Interviewer: The target is an RNA-binding protein from Bacteroidota: MLNFIRVRRSNEQDIGEVLKDFFKAFKIDGKVNEIRIKEVWEEVMGKTMARYTSDVRLHNGQLKVFINSAPLKHELTYNKDVIIQRINEAFGEEIVNKLIIH

The starting nanobody, with residues numbered sequentially, is: QVQLVESGGGLVQPRGSLRLSCAASGFTSRIPSISWYRQAPGKEREMVSTIFGWINFTNYSDSVKGRFTISRDNAKNTVYLHMNSLKPEDTAVYYCNADTSSNSPWGQGTQVTVSS

Modelled complex:
């Protein structure tokens, strides 16, 4: 019974996720990820990169980053696949499928 | 949390050279970037140079551009600051720090003194 209660509390959060997963798949999880992207960008790229980044936007799997250093844009362009991989690792799922560097 | 230890400081004559080392406990390629900072007595700590762990990009403050070079040796988990053409105004305690999203604690640093 106590193990069931612990599993039940986890399942209560999972039940909330299950009952809401259908609706979260539409917009809510996407909106949470759009808010989290700024934290994830800094976590993956570090504080120094964040200082070069004027804006970060995530929409429909497209990650747009606005970089205020031309040499840095150049290097980021050659590393898009690694950046996408590390961002998705930080999310724990495949959220980003395209990186656009402005 | 990665621990970074600075070494290689010392007393050097003007126009001399010195190599500082920043040894990491762990895999430096997992750290997004490592920066050297310096703090002279009575002054704020300032950034000197940054190297990224997995992006080929380095940055230098205007005061050291052309004189200092930052590099890394992933096999030794070490970042170096090669300081050339040293000037008395380069006298400071030099620190390295991982530029993660969380605040990394500062080490003791390594003293560089350029004689006047």
């Amino acid at each position: 019974m106590l193990n069931f209660i612990r599993v039940r509390r986890s399942n209560e959060q999972d039940i909330g996720e299950v009952l809401k997963d259908f609706f979260k798949a539409f917009k809510i999880d996407g909106k949470v990820n759009e808010i989290r992207i700024k934290e994830v960008w800094e976590e993956v790229m570090g504080k120094t990169m964040a200082r070069y980044t004027s804006d970060v936007r995530l929409h429909n799997g497209q990650l747009k980053v606005f970089i205020n250093s031309a040499p840095l844009k150049h290097e980021l362009t050659y590393n898009k696949d690694v950046i996408i991989q590390r961002i998705n690792e930080a999310f724990g799922e495949e959220i980003v499928n395209k990186l656009i560097i402005h | 949390q990665v621990q970074l230890v600075e070494s290689g400081g010392g007393l050097v004559q003007p126009r001399g050279s010195l190599r500082l080392s920043c040894a990491a406990s762990g895999f430096t390629s997992r750290i997004p970037s490592i920066s050297w900072y310096r703090q002279a007595p009575g002054k704020e700590r300032e950034m000197v140079s940054t190297i990224f762990g997995w992006i080929n990009f380095t940055n230098y403050s205007d005061s050291v551009k052309g004189r200092f070079t930052i590099s890394r040796d992933n096999a030794k988990n070490t970042v170096y600051l090669h300081m050339n053409s040293l000037k008395p105004e380069d006298t400071a305690v030099y620190y390295c720090n991982a530029d993660t999203s969380s605040n990394s604690p500062w080490g003791q640093g390594t003293q560089v003194t350029v004689s006047s």

Designer: Every structure and effect here comes from computational prediction, with no assay behind it.

Interviewer: The first trial makes three replacements in the binder: R30K, P32L and S102R. What happens?

Designer: Together they are expected to enhance affinity, and this becomes the parent. In CDR1, P32 rested against the target's V44, M45 and G46, whereas L32 only grazes them and R86. Neither K30 nor CDR3's R102 holds a steady contact. The binder's S33 gains a hydrogen bond to target T48, although its W54 loses some packing. No single replacement can take the credit.

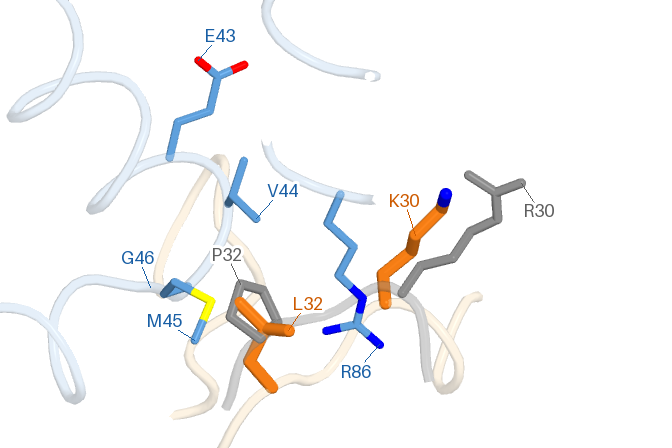
P32L and R30K near target V44, M45, G46 and R86, with old side chains gray, new ones orange and target residues blue. These views use one predicted model apiece and draw its polar contacts as dashes; some don't hold up in repeat predictions, and the text doesn't count them.

Interviewer: What about D99N, in CDR3?

Designer: It is expected to reduce affinity sharply, so the parent stays. D99 hydrogen-bonds to target T48 and to the backbone of K47 and T48. With asparagine, the binder cannot be placed reliably. An amide lacks the charge and swaps an acceptor oxygen for a donor, which may disrupt that arrangement in this parent.

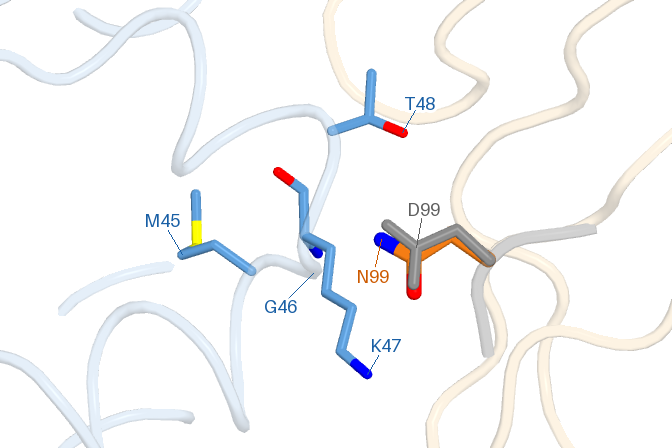
D99N laid onto the parent's pose, near target G46, K47 and T48.

Interviewer: And G53T with S101G?

Designer: The pair should enhance predicted affinity, and both carry forward. Position 53, in CDR2, has no lasting target contact either way. S101 brushed the target's E43, and G101 brushes E42, E43 and G46. These faint contacts don't explain the gain.

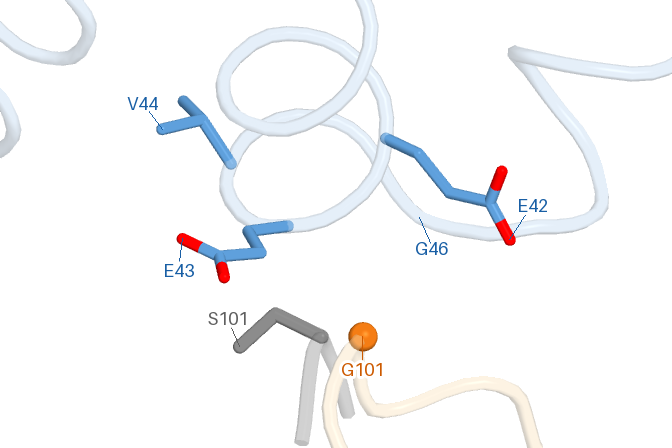
S101G near target E42, E43, V44 and G46.

Interviewer: Next come S35N, N56A and G101R.

Designer: Expected affinity is about the same, so none is kept. In CDR1, N35 turns a light touch on target T48 into a hydrogen bond. A56 skims target E75 as N56 did, and R101 only grazes E43 and V44, despite its opposite charge to the glutamate. An added hydrogen bond need not mean a net gain.

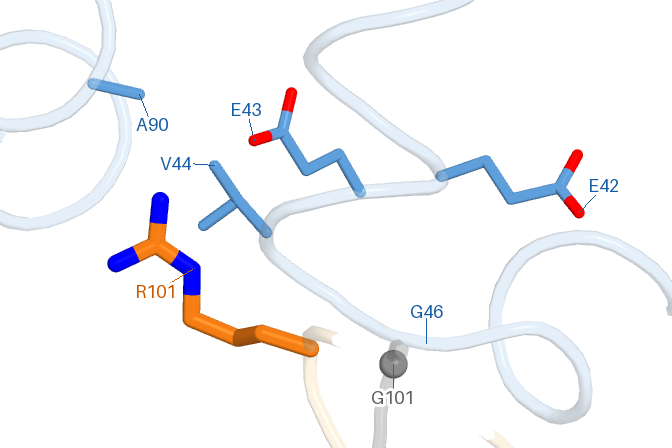
G101R near target E42, E43, V44 and G46.

Interviewer: How do L32S and T50A fare?

Designer: A large reduction in affinity is expected, and both are dropped. In this parent L32 nestles against target M45, which the small, polar serine hardly reaches. Position 50, in CDR2, touches target T48 lightly either way. Lost hydrophobic contact is a plausible cause, but T50A could contribute.

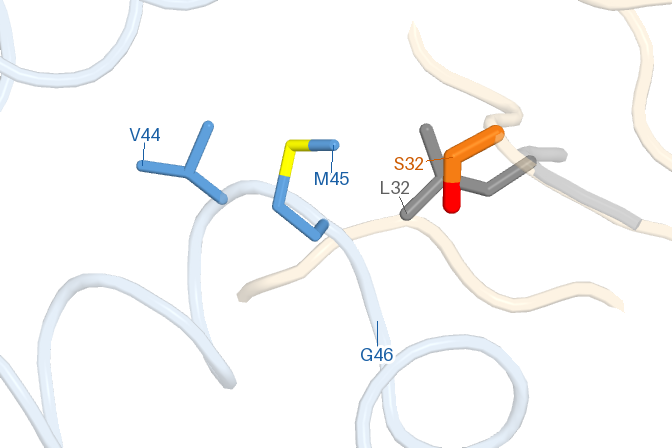
L32S near target V44, M45 and G46.

Interviewer: What does L32P do alone?

Designer: Restoring proline is expected to reduce affinity, so leucine stays. P32 still lies against target M45, but hydrogen bonds from the binder's S33 to T48 and its Y37 to R51 disappear, despite new packing elsewhere. Proline restricts the backbone and may hold the neighboring S33 less favorably.

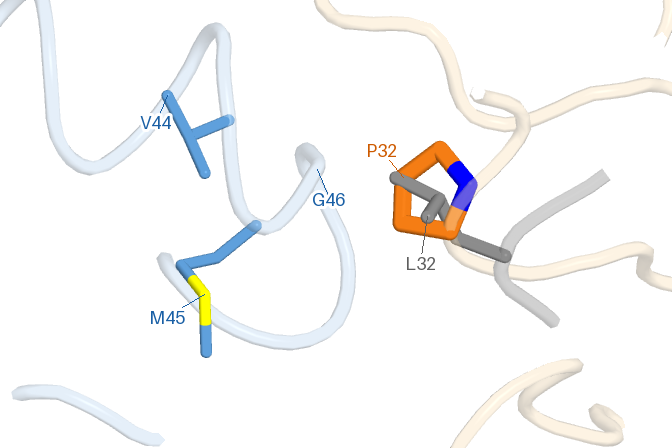
L32P near target V44, M45 and G46.

Interviewer: And L32P combined with T100V and G101S?

Designer: That set is expected to reduce affinity greatly and is discarded. P32 meets target M45 and G46, and the same S33 and Y37 bonds vanish. In CDR3, V100 makes a faint new contact with target K47, and S101 settles against E43. The drop exceeds that for proline alone, suggesting that one or both CDR3 replacements add a cost.

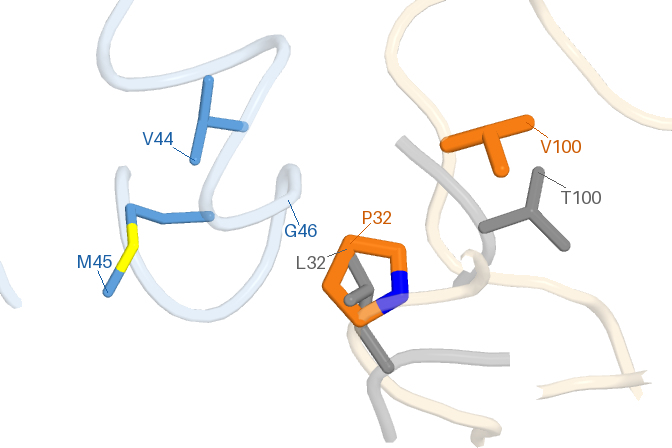
L32P and T100V, with target V44, M45 and G46.

Interviewer: What comes of F57L, in CDR2?

Designer: Expected affinity falls steeply, so phenylalanine remains. Its ring sits against the target's Y52, P71 and L72. Leucine keeps L72 and reaches E75 but gives up Y52 and P71, while the binder's W54 loses target L76. A broad, flat ring probably spans this patch better than a branched aliphatic chain.

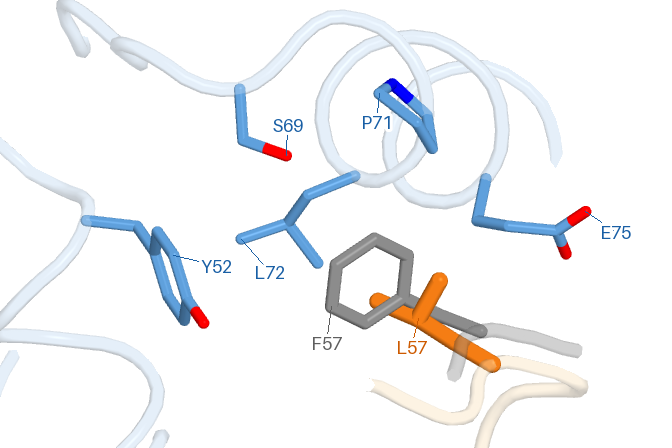
F57L near target Y52, P71, L72 and E75.

Interviewer: What about S104A, in CDR3?

Designer: It leaves predicted affinity essentially unchanged and isn't adopted. Serine only brushed target K47, while alanine fits more closely against it. Neither the hydroxyl nor the closer fit seems to matter much.

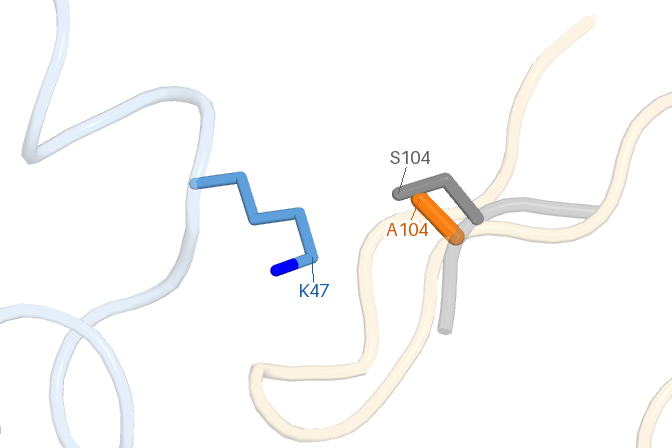
S104A beside target K47.

Interviewer: And G101P?

Designer: No real change in affinity is expected, and glycine stays. Proline trades light contacts with target E42, E43 and G46 for packing against E12. The binder's S33 loses its bond to T48, and its D99 the bond to the K47 backbone. So losing the S33 bond is not always costly.

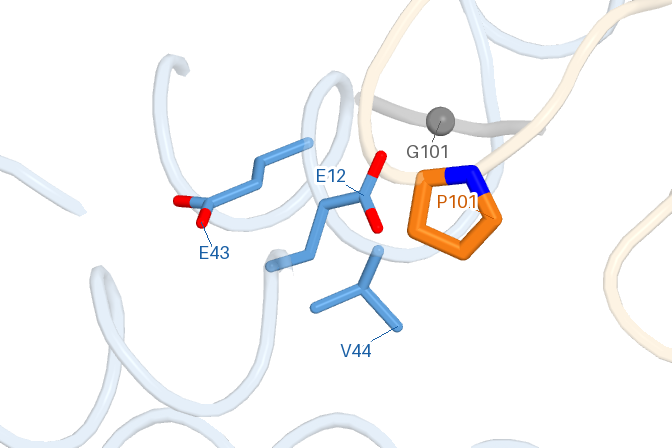
G101P near target E12, E43 and V44, with the old binder laid onto the new pose.

Interviewer: How does N59F turn out?

Designer: It is expected to reduce affinity, so the parent stands. N59, in CDR2, both leans on target Y52 and hydrogen-bonds to it. Phenylalanine keeps the packing but cannot make that bond, and the binder's W54 loses L76. This tyrosine appears to favor a polar partner here.

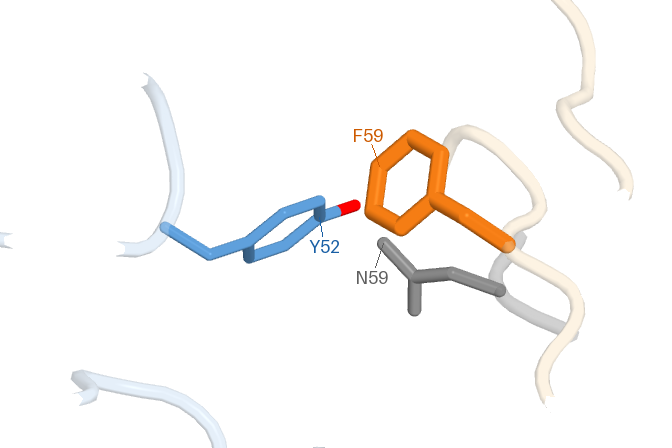
N59F beside target Y52.

Interviewer: What happens with D99E?

Designer: The prediction is for much reduced affinity, and it is set aside. Glutamate keeps the charge but merely rests against target K47, without aspartate's hydrogen bonds to K47 and T48. The binder's S33 and Y37 bonds also go. The extra methylene probably misplaces the carboxylate, so charge alone seems insufficient.

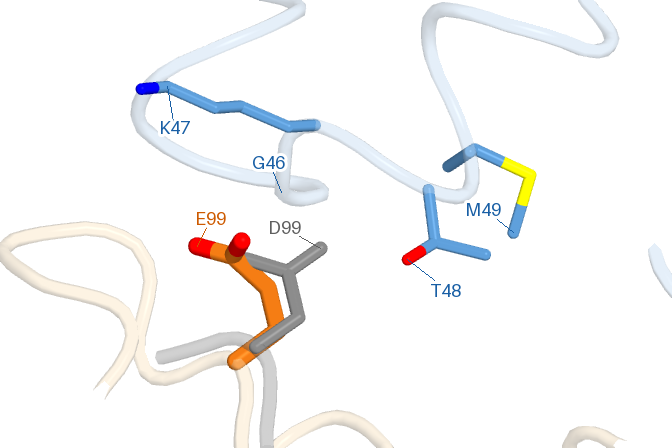
D99E near target G46, K47, T48 and M49.

Interviewer: And D99L?

Designer: Leucine is also expected to reduce affinity greatly and isn't kept. It lies against target M45 and G46, but its side chain cannot replace aspartate's hydrogen bonds. The binder shifts, L32 leaves target M45, and the S33 and Y37 bonds are lost. Position 99 seems to need a well-placed polar group.

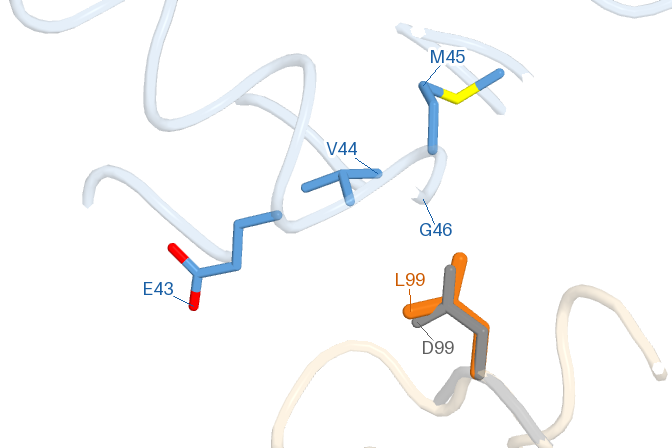
D99L near target V44, M45 and G46, with the old binder laid onto the new pose.

Interviewer: What does D99N do in the current parent?

Designer: Here it is expected to enhance affinity, giving a new parent. Instead of bonding to K47 and T48, N99 hydrogen-bonds to the target backbone at V44 and M45, plausibly donating to carbonyls near the helix end. The binder's L32 moves from M45 to R86, its K30 backbone bonds to R86, and its T50 bonds to T48, while the S33 and Y37 bonds go. The earlier D99N variant lacked only G53T and S101G, so one or both apparently permit this arrangement.

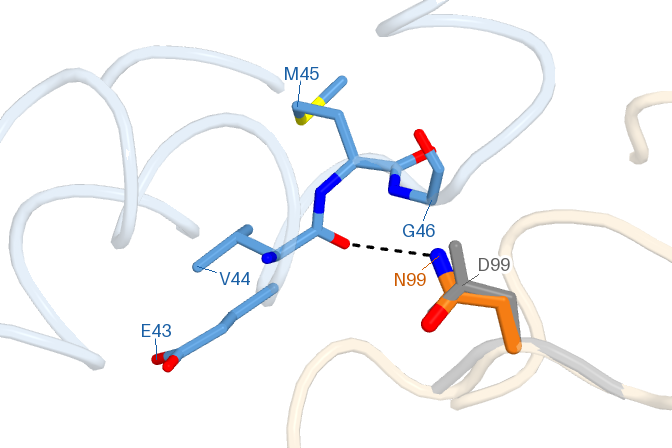
D99N near target E43, V44, M45 and G46, with the old binder laid onto the new pose.

Interviewer: Next are L32M, F52I and G101T.

Designer: Affinity is expected to drop severely, and none carries forward. The complex becomes too uncertain to read. In the parent, L32 lies against target R86, CDR2's F52 covers T48 and M49, and G101 skims E43 and V44. Losing the ring or crowding position 101 could hurt, but the effects can't be separated.

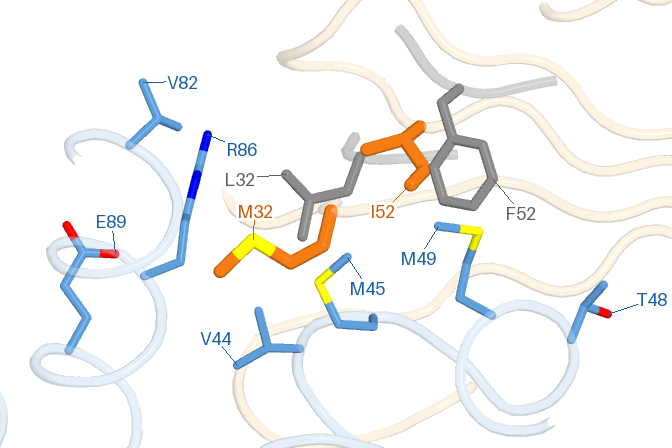
F52I and L32M near target T48, M49 and R86.

Interviewer: What about F52S, I55S and N99Y?

Designer: These are expected to reduce affinity heavily, so the parent holds. No dependable binding arrangement emerges. The serines remove hydrophobic side chains that met target T48 and M49, for F52, and E75 and N79, for I55. Tyrosine puts a bulky ring where asparagine bonded to the target backbone. Any of them might be responsible.

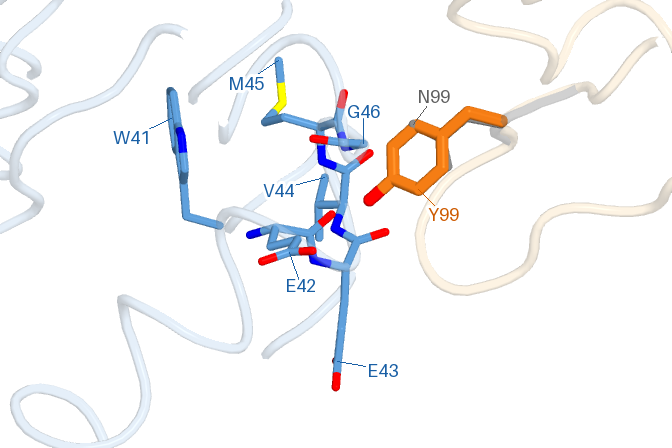
N99Y laid onto the parent's pose, near target E43, V44, M45 and G46.

Interviewer: How does F57Y fare?

Designer: Much lower affinity is expected, and F57 is retained. The model no longer places the binder with confidence. Tyrosine adds only a hydroxyl to the ring that met target Y52, P71 and L72, so there may be no room or bonding partner for it. Together with the leucine result, this suggests a close fit to phenylalanine.

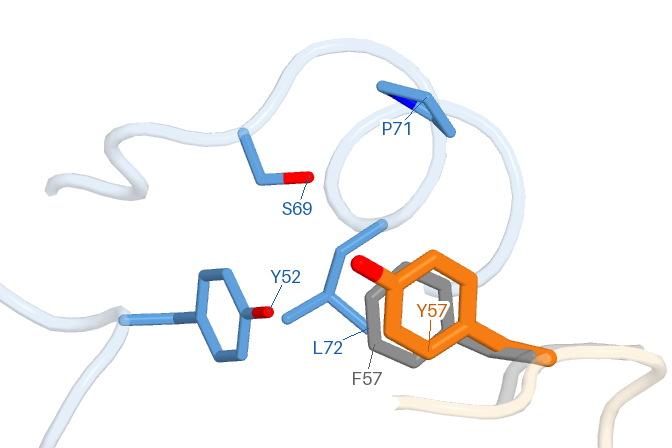
F57Y laid onto the parent's pose, near target Y52, S69, P71 and L72.

Interviewer: And L32P, N99D and G101S together?

Designer: These reversions are expected to reduce affinity greatly and aren't kept. The binder shifts: P32 meets target M45 and G46 instead of R86, D99 resumes bonding to K47 and T48, and S101 makes only light contacts. The binder's K30 and T50 lose their bonds to R86 and T48. Recovering the old contacts apparently doesn't compensate.

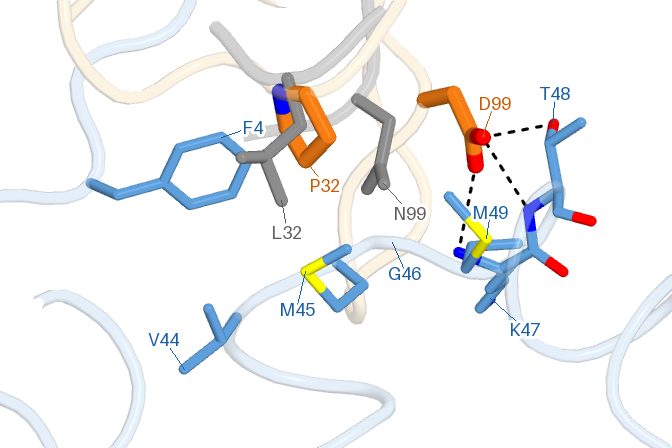
N99D and L32P near target M45, G46, K47 and T48, with the old binder laid onto the new pose.

Interviewer: Which design is best overall?

Designer: The one carrying R30K, P32L, G53T, D99N, S101G and S102R. Its interface is confidently modelled, and its expected affinity is far above the starting design's. Its sequence is: QVQLVESGGGLVQPRGSLRLSCAASGFTSKILSISWYRQAPGKEREMVSTIFTWINFTNYSDSVKGRFTISRDNAKNTVYLHMNSLKPEDTAVYYCNANTGRNSPWGQGTQVTVSS

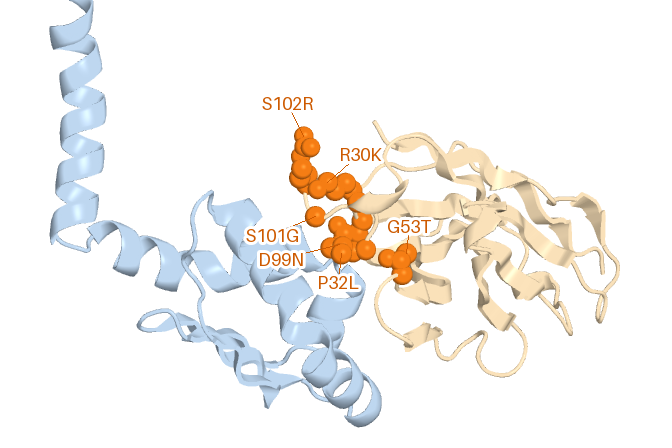
The whole final complex, with the target pale blue, the binder pale orange and side chains that differ from the start as orange spheres.

Interviewer: What does this target want from a binder?

Designer: The predictions favor hydrophobic CDR2 side chains against its helices: F57 on Y52, P71 and L72; F52 on T48 and M49; W54 on M45, L76, N79, V82 and I83; and I55 on E75 and N79. Of these, only F57 is tested alone, and W54 is never replaced.

Around them, they favor short polar side chains: N59 bonding to target Y52, T50 to T48, and N99 to the V44 and M45 backbone, provided T53 and G101, or perhaps just one, accompany it. Leucine suits binder position 32, beside target R86, which also bonds to the binder's backbone at K30 and T100.

They argue against proline at binder position 32, leucine or tyrosine at 57, phenylalanine at 59, and glutamate or leucine at 99. Asparagine at 99 shows that a replacement's predicted value can reverse when the surrounding sequence changes.